Scientist: The target is a peptidase C39-like domain-containing protein from Lactobacillales, possibly just one domain of it: MRMKWEKKHTLEESVEWRGLPESEMEPFKAYVNGKTPGICGTYAAAALTALMSKREGVVTQSMDELLKGMEASIEYAFPYRGTFYWDVQRGLNHEWKKYGYKTHFNLFSEKVVPRLLEDGVPVVVGTTAALGSPYKNHWVVVYQYAFDSNGKLWYKAYDNHGSITTVIPAVQTLCAIWLEKL

The starting design is a 63-residue minibinder: MILSEPSLQELESIIAYFEDDGLTFEDMGKAPFNPEIKEEFEKKYGKKGLKALLLLMEAMRFQ

In silico complex, binder last:
Amino acid sequence: MRMKWEKKHTLEESVEWRGLPESEMEPFKAYVNGKTPGICGTYAAAALTALMSKREGVVTQSMDELLKGMEASIEYAFPYRGTFYWDVQRGLNHEWKKYGYKTHFNLFSEKVVPRLLEDGVPVVVGTTAALGSPYKNHWVVVYQYAFDSNGKLWYKAYDNHGSITTVIPAVQTLCAIWLEKL
Amino acid sequence: MILSEPSLQELESIIAYFEDDGLTFEDMGKAPFNPEIKEEFEKKYGKKGLKALLLLMEAMRFQ
């Protein structure tokens, strides 16, 4: 039996976006995942790293170097199709251990994203077809959130498909990954 | 994928089901690639438990 996933989840009102400034995301417009099969987890991890390294004041590789350096550990460590949250964590942990950071995970992004963004911490989040997402199963970097007038939670994200302003309903997401100092 | 929408309650039940035994999702997500772990999981939790794990893993397979 098909669920009510065809119900429209479109933000149709003005909201107060909170979190990191959109201007910090501008450099990522140039980074579009064009591979087949896609490597959205590598793009999300690289973008999270580039963004966090600037905000934390640590020195790290360029976005191009991060994409090149992280792909194998995230995408090809195991002989299965696609990536899971632990694959993204592996790439991030390898990159960040030397700076005294590690990844954290929650299956339900809405439990953590507003608090993390209020603390200036961006989050890698998955959209999933199982919850009706038109983006299907896709990794993004969430940098802003808002509640609409009905109390529904919305994210603004870098989608590694040419947009830094993709709007996603939180109810269509699964998995949240972020970095914290040890 | 032609599936019923996983409810939040159903997902929470699946999580509780695995966490009661001290297993992480990472441990269980690797089970399809290790026949011994998959067999032990099915023996302990039945065919329904294994099916629920595989559906959740598919919902969390990204590209």

How does it sit?

Colleague: All structures and binding effects here are predicted by computation rather than measured. The binder's tail makes backbone hydrogen bonds to target C40, T83 and N137, while its F62 nestles against target H138 and W139. Helix 1 rests on target L107 and F108, and helices 2 and 4 cover the target's aromatic patch of F78, Y80, F84, Y85 and W86.

Scientist: In the binder, what about S to I at position 4, M to W at 57, R to K at 61 and Q to S at 63?

Colleague: That variant is predicted to impair binding, so the start remains the baseline. In the tail, position 61 loses its hydrogen bond to the backbone of target R81, and 63 loses its backbone bond to target C40. Binder E58 also gives up its salt bridge with R81.

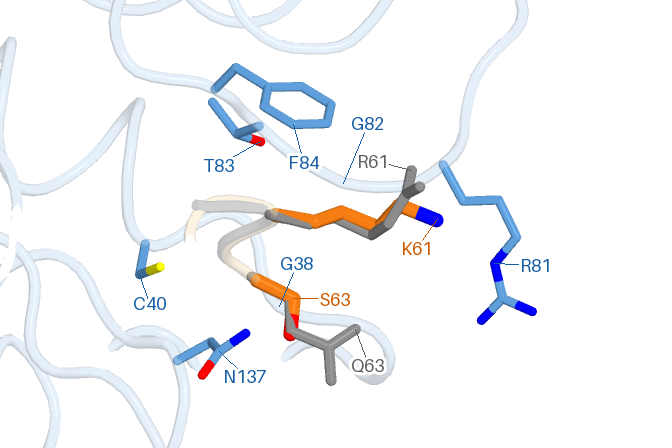
R to K at 61 and Q to S at 63 near target C40, R81 and N137, with old side chains gray, new ones orange and target residues blue. In every panel, a dashed line is a polar contact in that particular model; the text goes by what most predictions agree on, which may be fewer bonds.

Scientist: And P to M at position 6, L to K at 8, K to F at 30 and A to I at 31?

Colleague: This is predicted to improve binding and becomes the baseline. The pose shifts. In helix 1, K8 still touches target F108 and adds a salt bridge to target E110, as suits a greasy stem with a charged tip. In helix 2, F30 lies against target P79 and Y80. Either may help, but neither is isolated.

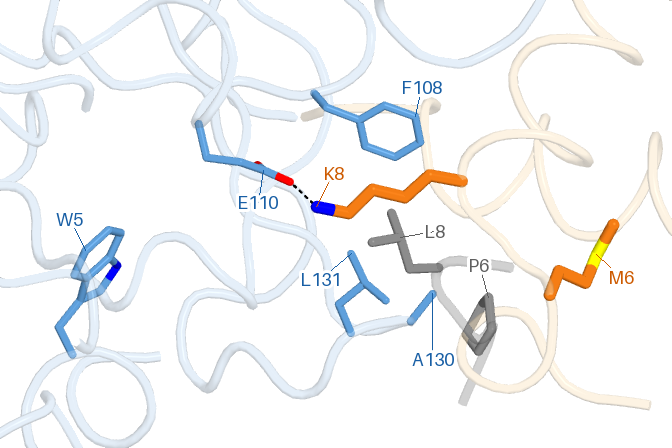
L to K at 8 and P to M at 6, with target F108, E110 and A130.

Scientist: What comes of L to M at position 11, F to Q at 25, M to K at 57 and E to L at 58?

Colleague: It is expected to be a far weaker binder and is dropped. No reliable pose emerges. In the baseline, L11, F25 and M57 touch target aromatic rings, so making two of them polar may be costly, as may removing the charge that pairs with target R81.

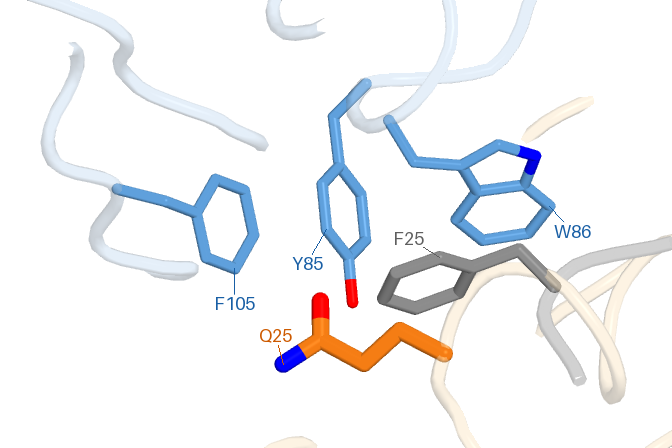
F to Q at 25, overlaid on the earlier pose beside target Y85, W86 and F105.

Scientist: How about E to F at position 12, E to W at 58 and A to N at 59?

Colleague: The set is predicted to be strongly deleterious, leaving the baseline in place. The glutamates that paired with target K111 and R81 are gone, and larger residues might crowd the end of helix 4. Without a dependable pose, that remains conjecture.

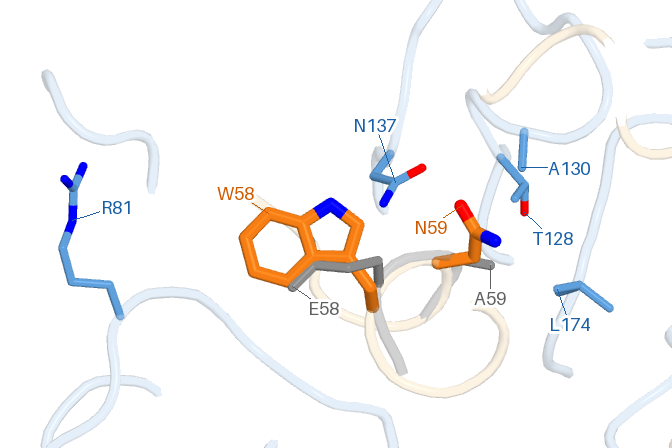
A to N at 59 and E to W at 58, with target R81, T128 and N137.

Scientist: Suppose we take L to K at position 3, I to L at 15, E to H at 19 and E to L at 58?

Colleague: That is far inferior by the score and is discarded. In the opening loop, K3 abandons the nonpolar contacts leucine had with target A130 and L131. Binder L58 keeps the backbone bond to target N137 but cannot form the salt bridge with R81.

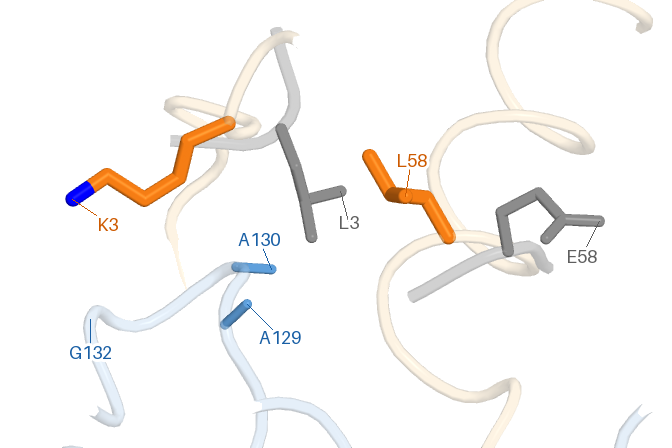
L to K at 3 and E to L at 58, with the old binder overlaid on the new pose near target A129, A130 and G132.

Scientist: What of L to R at position 3, K to H at 8, G to L at 29 and F to Y at 62?

Colleague: Together they are predicted to be roughly neutral, and the baseline stays. Binder Y62 retains most of the ring's packing and adds hydrogen bonds to target T128 and L174. Binder H8 trades the salt bridge with target E110 for a hydrogen bond, while position 3 loses its contacts. Gains and losses may cancel.

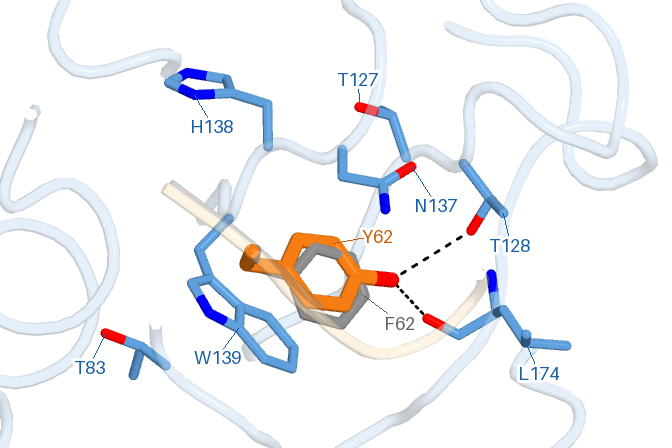
F to Y at 62 among target T128, H138, W139 and L174.

Scientist: And K to L at position 8, L to I at 11, F to M at 25 and Q to E at 63?

Colleague: This variant is expected to be a weaker binder, so it is set aside. Position 8 loses its salt bridge to target E110. Binder E63 gains one with target R81 but loses the backbone bond to C40, suggesting that the new charge pair does not offset the losses.

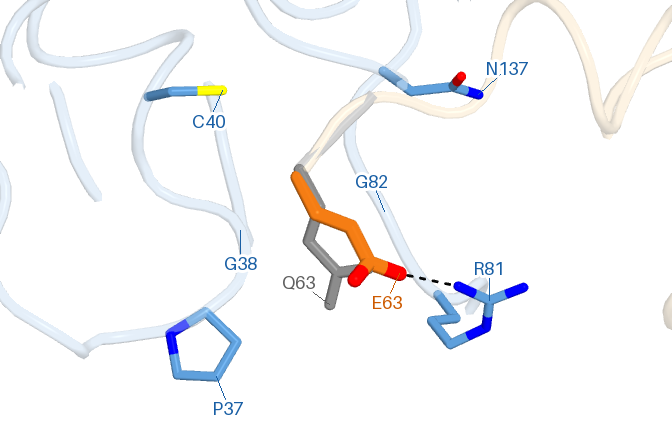
Q to E at 63 beside target C40, R81 and N137.

Scientist: What happens with E to M at position 5, L to I at 11, F to L at 25 and R to Q at 61?

Colleague: These substitutions are predicted to be beneficial and are carried forward. Binder Q61 preserves the hydrogen bond to the backbone of target R81 without placing a positive charge beside it, plausibly relieving repulsion. Binder I11 moves onto target L131 and L174, and M5 reaches target W5 and G132. The credit cannot be divided, and I11 also appears in the preceding variant.

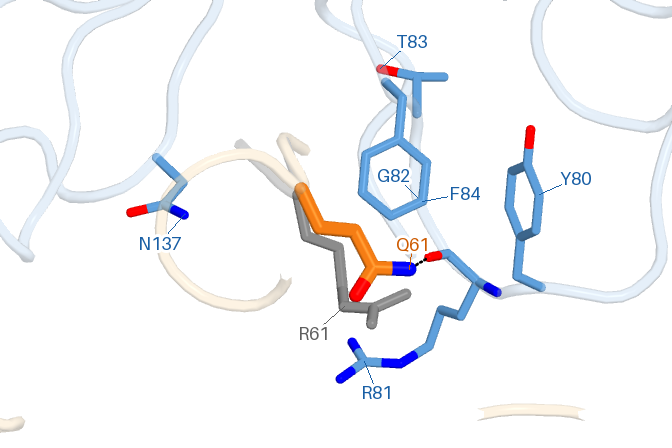
R to Q at 61 with target R81, F84 and N137.

Scientist: How do S to A at position 7, E to W at 12 and F to R at 30 fare?

Colleague: They are predicted to impair binding and are not kept. Binder W12 touches target F108 as glutamate did, but R30 loses phenylalanine's contacts with target F78 and Y80. That lost aromatic packing is the likeliest cause.

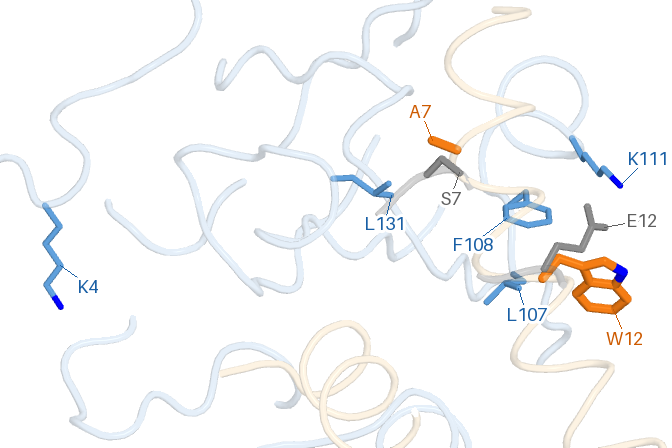
E to W at 12 and S to A at 7, with target F108, K111 and L131.

Scientist: What about S to G at position 7, E to M at 12, I to M at 15 and F to G at 62?

Colleague: A much weaker binder is expected, so the baseline holds. Both methionines maintain helix 1's contacts. Binder G62 keeps its backbone bond to target T83 but has no ring to set against G126, N137, H138 and W139. The tail also loses its bond to target C40, suggesting that the ring anchors it.

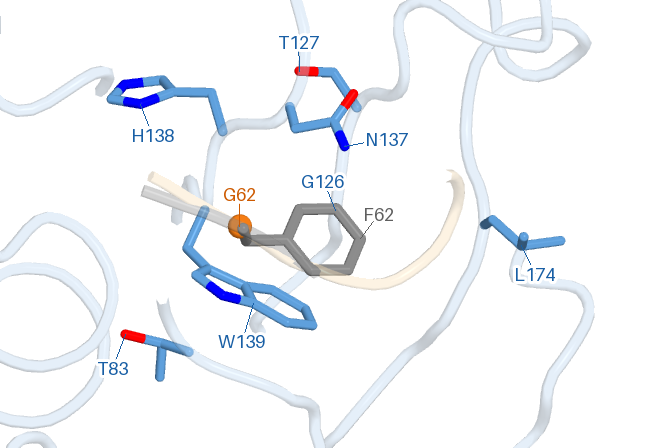
F to G at 62 amid target G126, N137, H138 and W139.

Scientist: And E to S at position 26, E to H at 58 and A to V at 59?

Colleague: By the score this is far inferior, and it is dropped. The contacts do not explain why: the old ones persist at all three positions, and binder V59 even adds one with target A130.

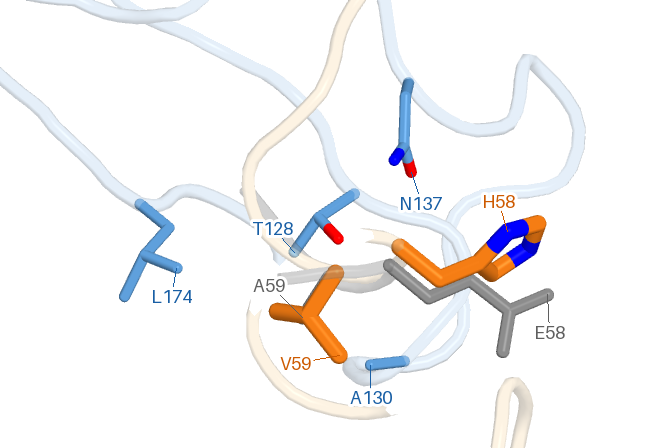
A to V at 59 and E to H at 58, near target T128, A130 and N137.

Scientist: What follows from L to V at position 3, E to M at 26 and F to T at 33?

Colleague: The variant is superior by the score and becomes the baseline. In helix 2, M26 spans target F78 and W86, where glutamate touched just W86. A flexible nonpolar chain probably suits those rings better, although the substitutions come together. Binder T33 still meets target Y80, and binder I2 picks up target G132.

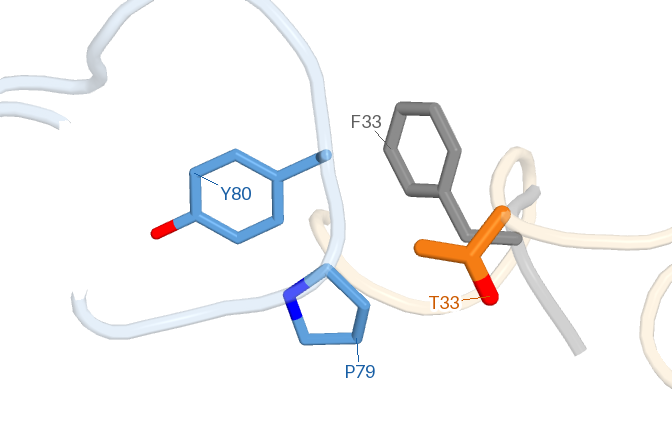
F to T at 33 beside target P79 and Y80.

Scientist: How about M to L at position 5, I to T at 11, E to M at 12 and T to R at 33?

Colleague: That is predicted to impair binding severely and is discarded. The binder cannot be placed with confidence. The baseline's I11 sits against target L131 and L174, which a smaller, polar threonine may cover poorly, but the other substitutions could also contribute.

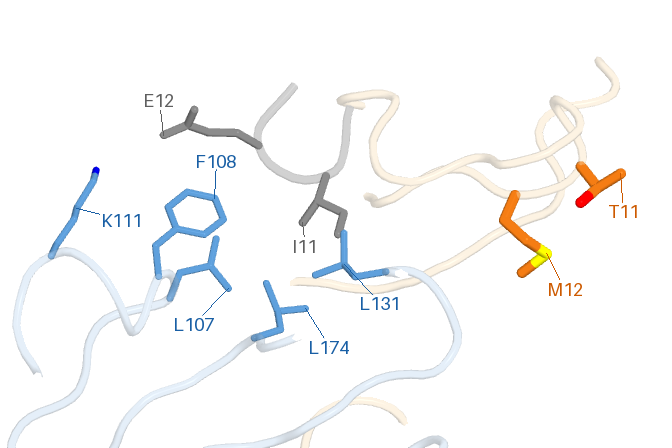
E to M at 12 and I to T at 11, overlaid on the earlier pose near target F108, L131 and L174.

Scientist: What of S to V at position 4, E to A at 12 and E to K at 40?

Colleague: It is predicted to be about neutral, so the baseline is unchanged. Binder V4 loses serine's hydrogen bond to target A130, while its loop neighbors find new packing that may compensate. Binder A12 still touches target F108, and position 40, in helix 3, makes no lasting contact either way.

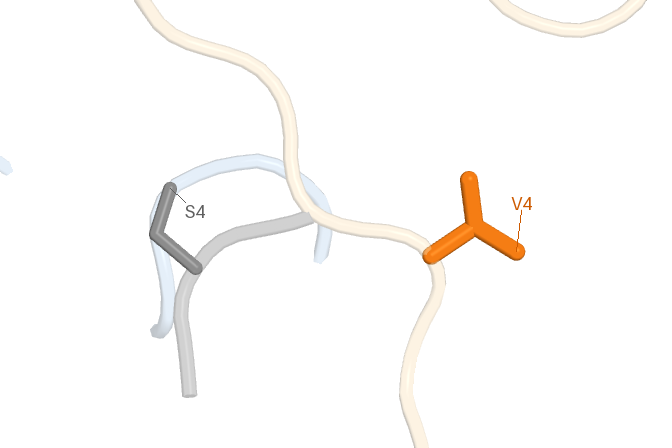
S to V at 4, with the old binder overlaid on the new pose and no target residue near enough to draw.

Scientist: And E to D at position 12, G to S at 29, M to Y at 57 and Q to L at 63?

Colleague: These are predicted to be strongly deleterious and are not adopted. Packing persists at positions 12 and 57 and increases at 29, but binder L63 loses the backbone bond to target C40. Serine and glutamate lose it too, so glutamine may help position the tail, though none of these substitutions is tested alone.

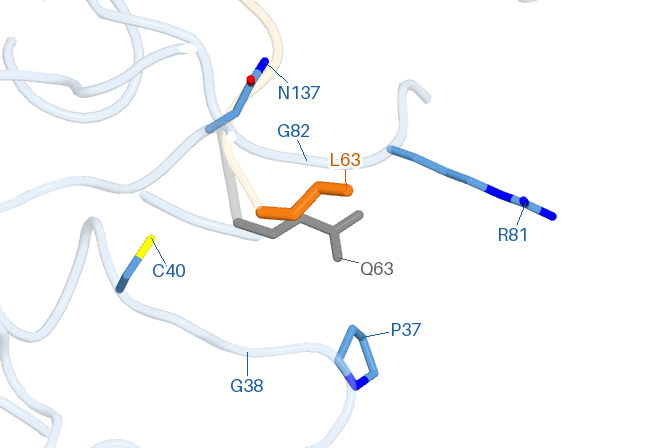
Q to L at 63 with target C40, R81 and N137.

Scientist: Which design comes out best overall?

Colleague: The current baseline, which is expected to be a far stronger binder than the start and has a confidently predicted interface. It carries V3, M5, M6, K8, I11, L25, M26, F30, I31, T33 and Q61: MIVSMMSKQEIESIIAYFEDDGLTLMDMGFIPTNPEIKEEFEKKYGKKGLKALLLLMEAMQFQ

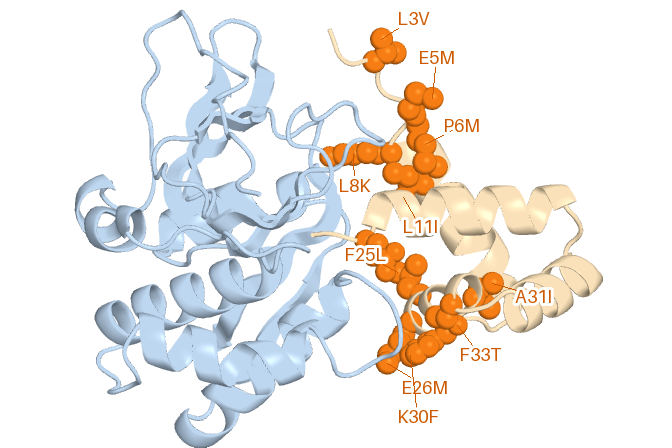
The final complex, with the target pale blue, the binder pale orange and side chains that differ from the start as orange spheres.

Scientist: What does this target want from a binder?

Colleague: As far as grouped substitutions can show, the predictions favor a tail held by backbone hydrogen bonds, with an aromatic ring at 62 against target H138 and W139, glutamine at 63, and neutral, polar glutamine at 61 beside target R81. In helix 1 they favor lysine at 8 to pair with target E110, and a nonpolar residue at 11 for target L131 and L174. The target's aromatic patch appears to suit hydrophobic side chains at binder positions 25, 26, 30 and 57.

They disfavor removing the ring at 62, putting positive charge at 30, or making 11, 25 and 57 polar. They also favor leaving binder E58, A59 and Q63 alone, since every variant that alters one is predicted to bind more weakly.